Designing a minibinder for ribosomal protein uL18

The target is large ribosomal subunit protein uL18.

Target sequence: MITKVDRNAVRKKRHARIRKKIFGTTERPRLSVFRSNKHIYAQIIDDTKSATIVSASTLDKEFGLDSTNNIEAAKKVGELVAKRALEKGIKQVVFDRGGYLYHGRVKALADAAREAGLEF

Starting binder sequence: EFFFRVMRRAMRIRNRRRKLRYIRRQLIYILAQAGLDYRPPRRRFRRLARNPRAMAREMLRTLRRVARIARRNGEDDLEAFVFFLIFRVQQAMQ

All structures here, and every gain, loss or tie, come from computation rather than measurement.

What does F83->V do in round 1? Binder F83, on helix 5, packs against target I45, S50 and A51, and its backbone hydrogen-bonds to T52. The variant is far less likely to bind, by the model, and has no reliable placement on the target. Valine is probably too short to cover this patch, and its branched shape also suits helices less well.

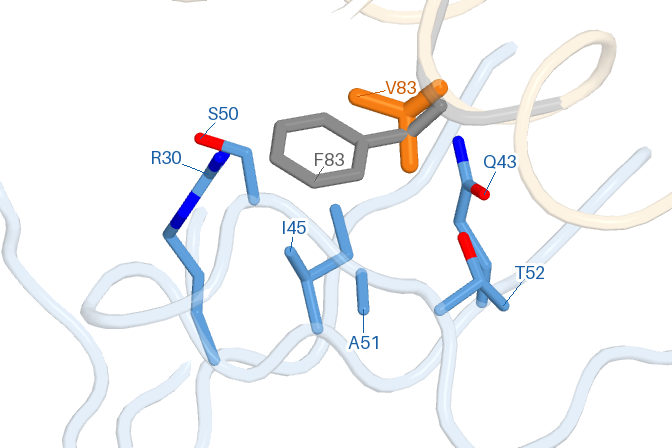
F83->V beside target I45, S50, A51 and T52, with the old side chain gray, the new one orange and target residues blue. The close-ups each come from a single predicted structure, whose polar contacts are dashed; the text counts only contacts that most of the models share.

How does A80->F fare in round 2? Binder A80 touches target F34 and makes a backbone hydrogen bond to Q43. The substitution is predicted to be tolerated, without displacing the incumbent, the best design so far. The ring reaches target S32, V33, F34, Y41 and Q43, but the binder shifts and its F3 and M7 leave target F34. Gains and losses may cancel.

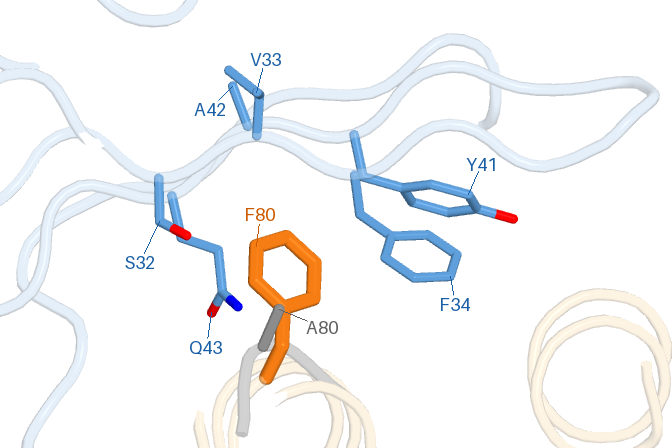
A80->F with target S32, V33, F34, Y41 and Q43.

What about A80->F/F87->G in round 3? Binder A80 sits against target F34, while F87 packs on target T52, V54 and S55. This pair is predicted to bind more tightly and becomes the incumbent. F80 makes the same broad contacts as before, the pose shifts, and G87 only grazes target T52. Since F80 alone changes little, removing the ring at 87 seems to help in its presence, perhaps by letting the helix settle around the new ring.

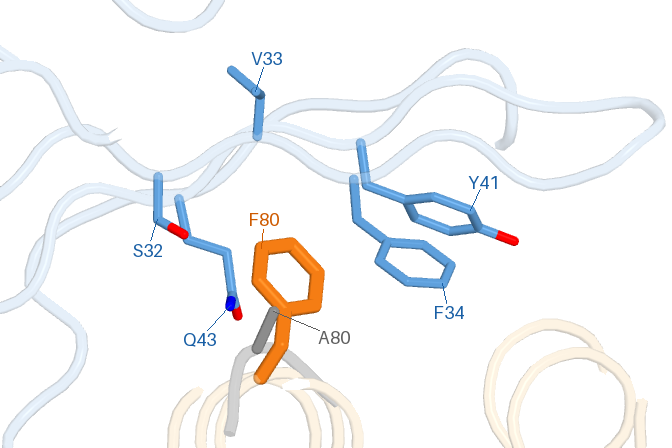
A80->F with target S32, V33, F34, Y41 and Q43.

Does R8->N/F83->Y matter in round 4? Binder R8, on helix 1, rests on target L59, and F83 covers target I45, S50 and A51. The score is about level, so the incumbent stays. Both new residues keep the old contacts, suggesting that position 8 does not need its charge and that position 83 has room for a hydroxyl.

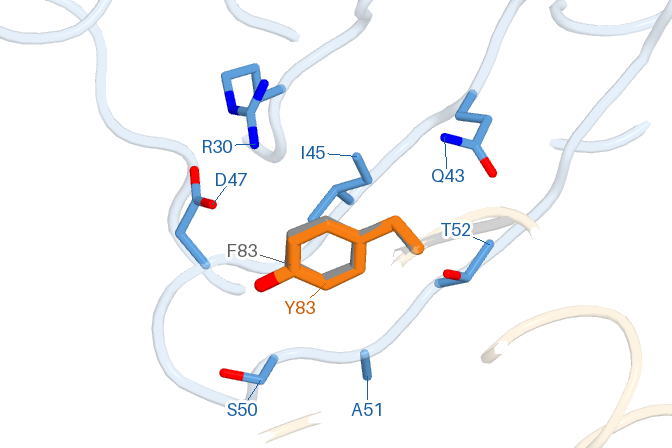
F83->Y near target I45, S50, A51 and T52.

What follows from M11->Q/R71->V/Q90->N in round 5? Binder M11 packs on target L59 and D60. Binder R71 lies against target R19 and F23, hydrogen-bonding to the R19 backbone, and Q90 bonds to the target's T52 backbone. The combination is predicted to weaken binding greatly. Q11 and N90 make only glancing contact, and V71 has no lasting partner. Lost reach and nonpolar packing are plausible causes, but no single substitution can be blamed.

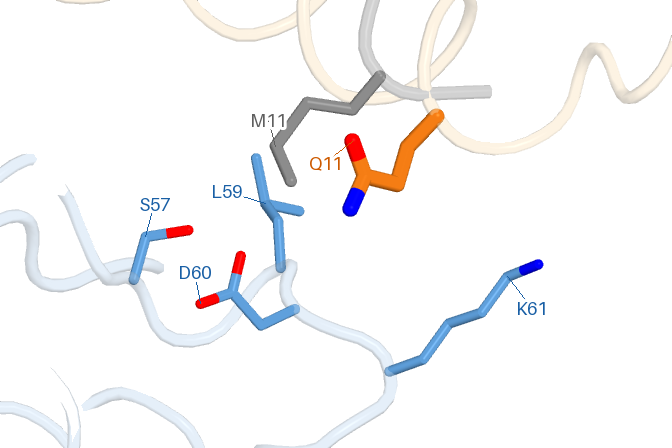
M11->Q near target L59, D60 and K61.

Round 6 tries M93->L; what happens? Binder M93, near the end of helix 5, has no persistent contact with the target. The variant is superior by the score and takes over as the incumbent. L93 has no persistent contact either, so the interface does not explain the gain.

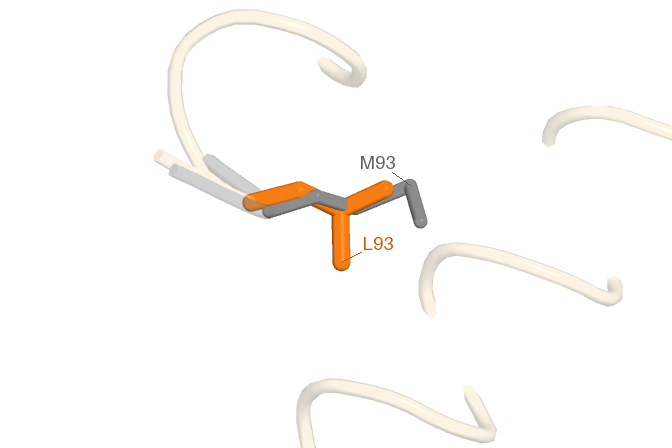
M93->L, with no target residue close enough to be drawn.

How does the binder respond to D77->N/E79->R/R88->P in round 7? Its D77 forms a salt bridge with target R11 and touches F34, its E79 pairs with target R19 and R30, and its R88 hydrogen-bonds to target S55. By the model, binding becomes much less likely, and no dependable pose emerges. Removing acids and adding arginine beside the target's arginines could be costly, as could putting proline in a helix. This round cannot separate those effects.

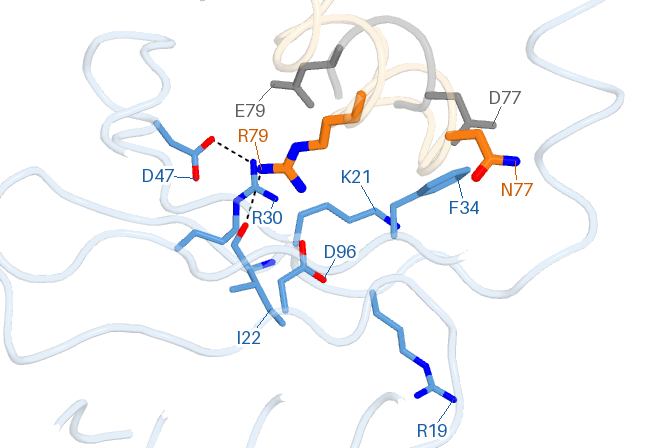
E79->R and D77->N near target R19, R30 and F34.

Where does V6->A/F83->Y lead in round 8? Binder V6 has no regular target partner, while F83 sits on target I45, S50 and A51. The pair is predicted to bind more weakly. Y83 preserves the old contacts and A6 adds none, leaving the loss unexplained at the interface. Tyrosine's earlier showing casts some suspicion on A6.

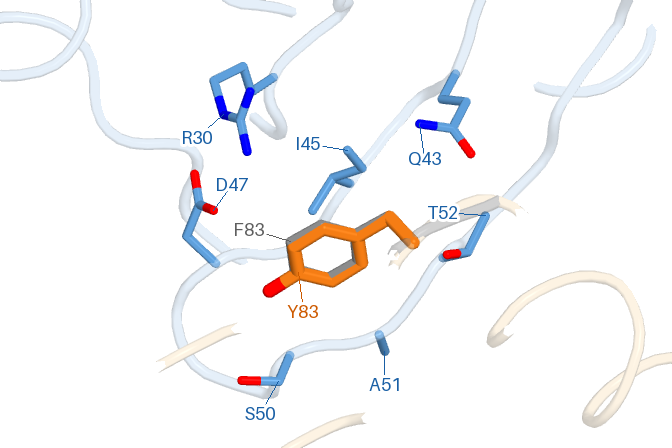
F83->Y with target I45, S50, A51 and T52.

What comes of E79->Y/F83->Y/F84->N in round 9? Binder E79 bridges target R19 and R30, F83 covers the target's I45 patch, and F84 packs on target Y41 with a backbone hydrogen bond to Q43. The set is predicted to be severely damaging, and the model cannot place the binder with confidence. Giving up the acid at 79, the ring at 84 or both probably accounts for this.

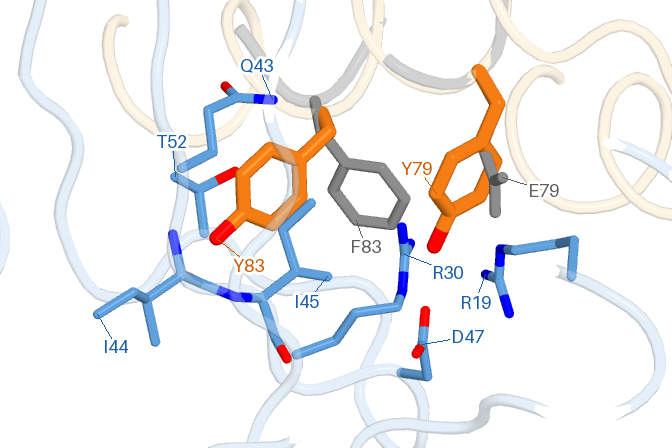
F83->Y and E79->Y near target R19, R30, I45 and T52, with the variant laid onto the earlier design's pose.

And R8->Y/E79->W/I86->M in round 10? Binder R8 touches target L59, E79 pairs with target R19 and R30, and I86 brushes target S50 and T52. The result is far inferior by the score, with no trustworthy pose. Each replacement of E79 so far has ended this way, which suggests that its salt bridges matter, although other substitutions always accompany it.

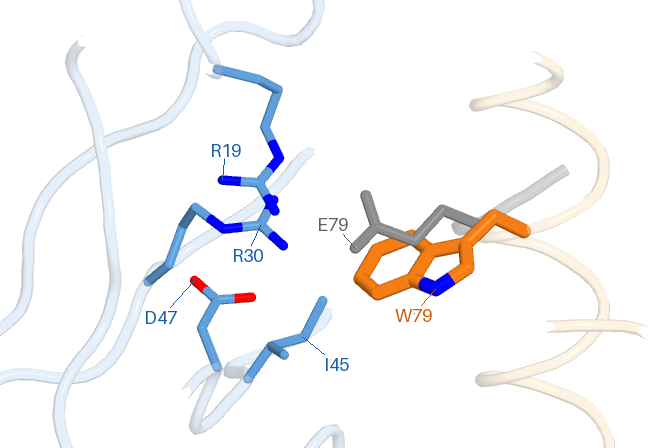
E79->W near target R19, R30, I45 and D47.

What is the effect of R71->W in round 11? Binder R71, on helix 4, packs on target R19 and F23 and hydrogen-bonds to the R19 backbone, despite the two arginines' like charges. Binding is predicted to weaken. W71 still touches target R19 but loses the hydrogen bond and F23. Arginine's flexible reach and polar tip apparently count for more here than relief from repulsion.

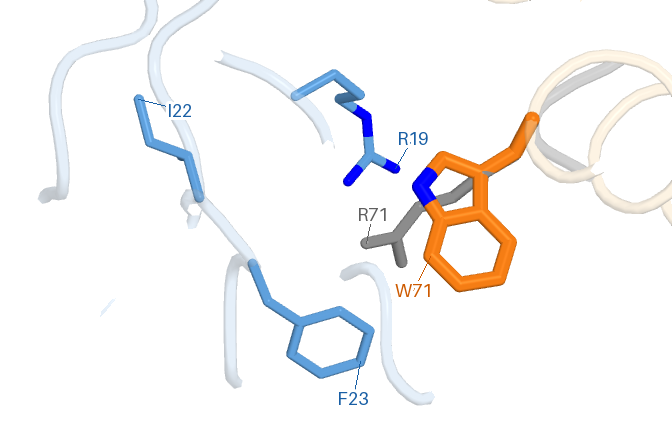
R71->W beside target R19, I22 and F23.

What does F83->Y do by itself in round 12? Binder F83 packs on target I45, S50 and A51, with its backbone bonded to T52. Predicted binding is essentially unchanged, and the incumbent stands. Y83 keeps all these contacts, so either ring seems to serve. This points to V6->A as the source of the loss in round 8, possibly through poorer packing within the binder.

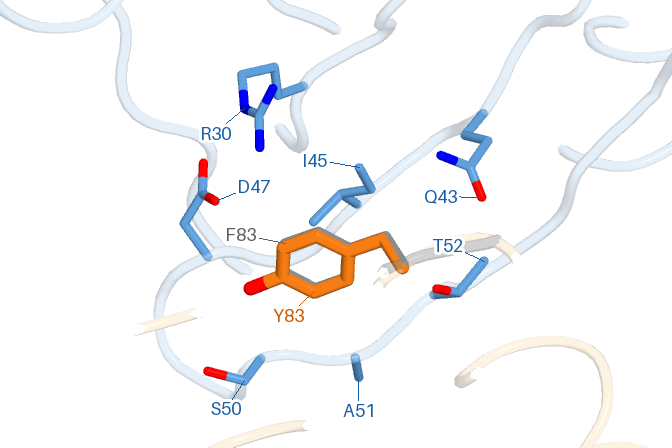
F83->Y alongside target I45, S50, A51 and T52.

How does R68->N turn out in round 13? Binder R68, on helix 4, only skims target S50. The variant is less likely to bind, by the model. N68 skims the same residue, and binder F4 gains contact with target Y41, so the contacts offer no explanation. Asparagine's weaker preference for helices may play a part.

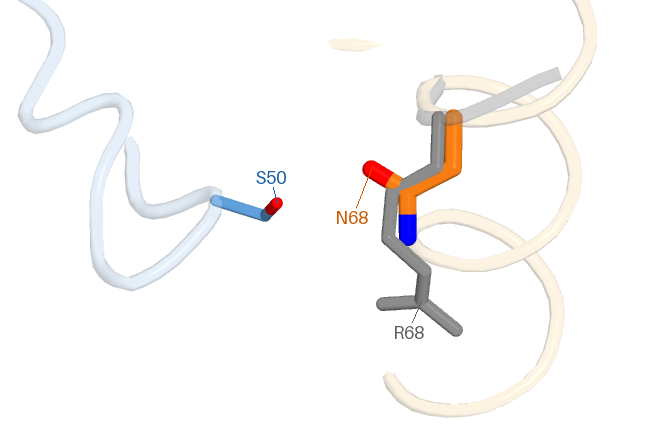
R68->N near target S50.

What does round 14 show with R71->D/F84->Y? Binder R71 holds target R19 and F23, and F84 rests on target Y41. The pair is predicted to bind far more weakly. D71 hardly reaches target R19, while Y84 leaves Y41 for Q43 and S55. An opposite charge appears to offer little on so short a side chain, though either substitution could drive the decline.

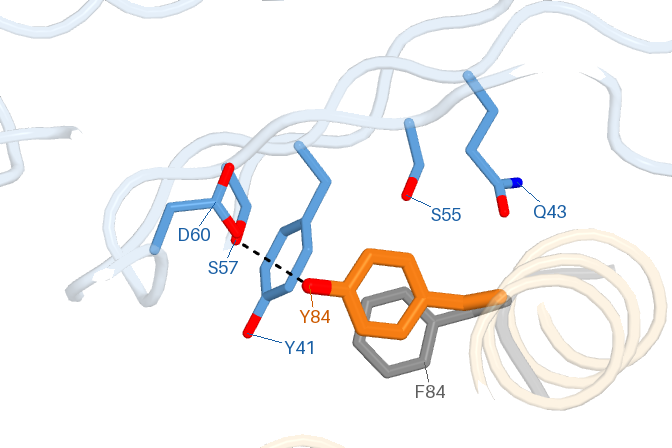
F84->Y with target Y41, Q43 and S55.

What happens with D76->K/F80->H/F83->M in round 15? Binder D76 touches target H15 and R19 and hydrogen-bonds to the A16 backbone. Binder F80 spans target S32, V33, F34, Y41 and Q43, and F83 covers the I45 patch. Together the substitutions are predicted to be highly damaging. The pose shifts, and K76 leaves its old partners for target G98. H80 gains hydrogen bonds to target S32 and V33 but loses Y41, while M83 retains its patch. Charge reversal near the target's basic helix and reduced aromatic packing are both possible causes.

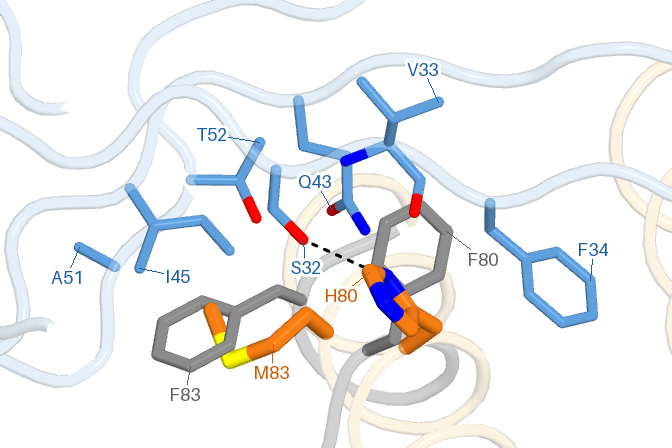
F80->H and F83->M with target S32, V33, F34, I45 and T52.

How does R14->E/A34->V/F83->Y perform in round 16? Binder R14, in a loop, sits near the like charge of target K61. Binder A34, on helix 2, has no stable target contact, and F83 lies on target I45, S50 and A51. The combination is predicted to strengthen binding and becomes the incumbent. E14 forms a salt bridge with target K61, V34 stays clear of the interface, and Y83 keeps the old contacts. Turning repulsion into attraction is the most evident explanation, but E14 and V34 are never tested apart.

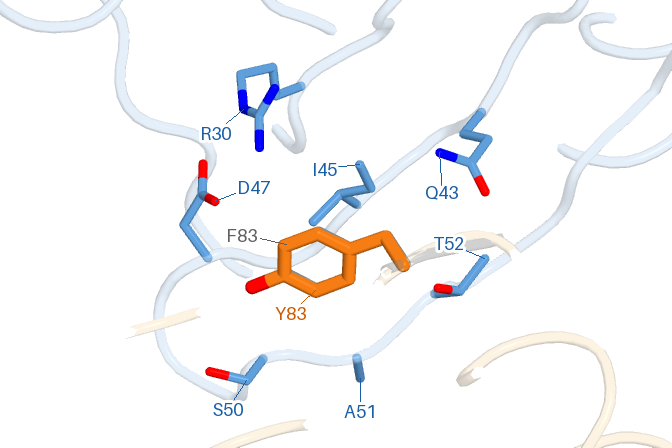
F83->Y against target I45, S50, A51 and T52.

Which design is best overall? It is the round 16 variant, carrying R14->E/A34->V/A80->F/F83->Y/F87->G/M93->L. It is far superior to the start by the score, and its interface is predicted with confidence.

Final binder sequence: EFFFRVMRRAMRIENRRRKLRYIRRQLIYILAQVGLDYRPPRRRFRRLARNPRAMAREMLRTLRRVARIARRNGEDDLEFFVYFLIGRVQQALQ

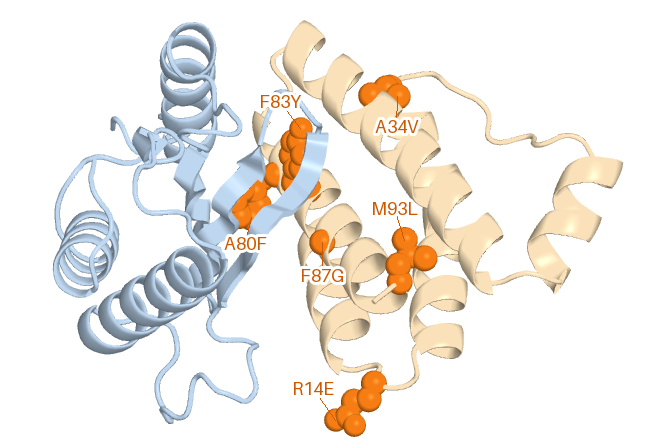
The final complex, with the target pale blue, the binder pale orange and side chains that differ from the start as orange spheres.

What, then, does this target want from a binder? The predictions favor aromatic side chains on helix 5 lying across the target's strands: phenylalanine at binder position 80 over target F34 and Y41, phenylalanine or tyrosine at 83 over I45 and A51, and probably phenylalanine at 84 against Y41. With F80 present, they prefer glycine to a ring at 87.

Around that core, the predictions favor acids facing basic target residues: binder D77 with R11, E79 with R19 and R30, D76 near H15 and R19, and E14 with K61. This evidence comes from combined substitutions and is less certain. Long side chains also seem useful, with binder R71 reaching target R19 and F23, M11 resting on L59, and Q90 bonding to the T52 backbone.

The predictions argue against valine at binder position 83, tryptophan at 71 and asparagine at 68, and more tentatively against replacing the helix 5 acids or putting proline in that helix. Positions off the interface deserve care too, since the model prefers leucine at 93 and appears to prefer valine to alanine at 6.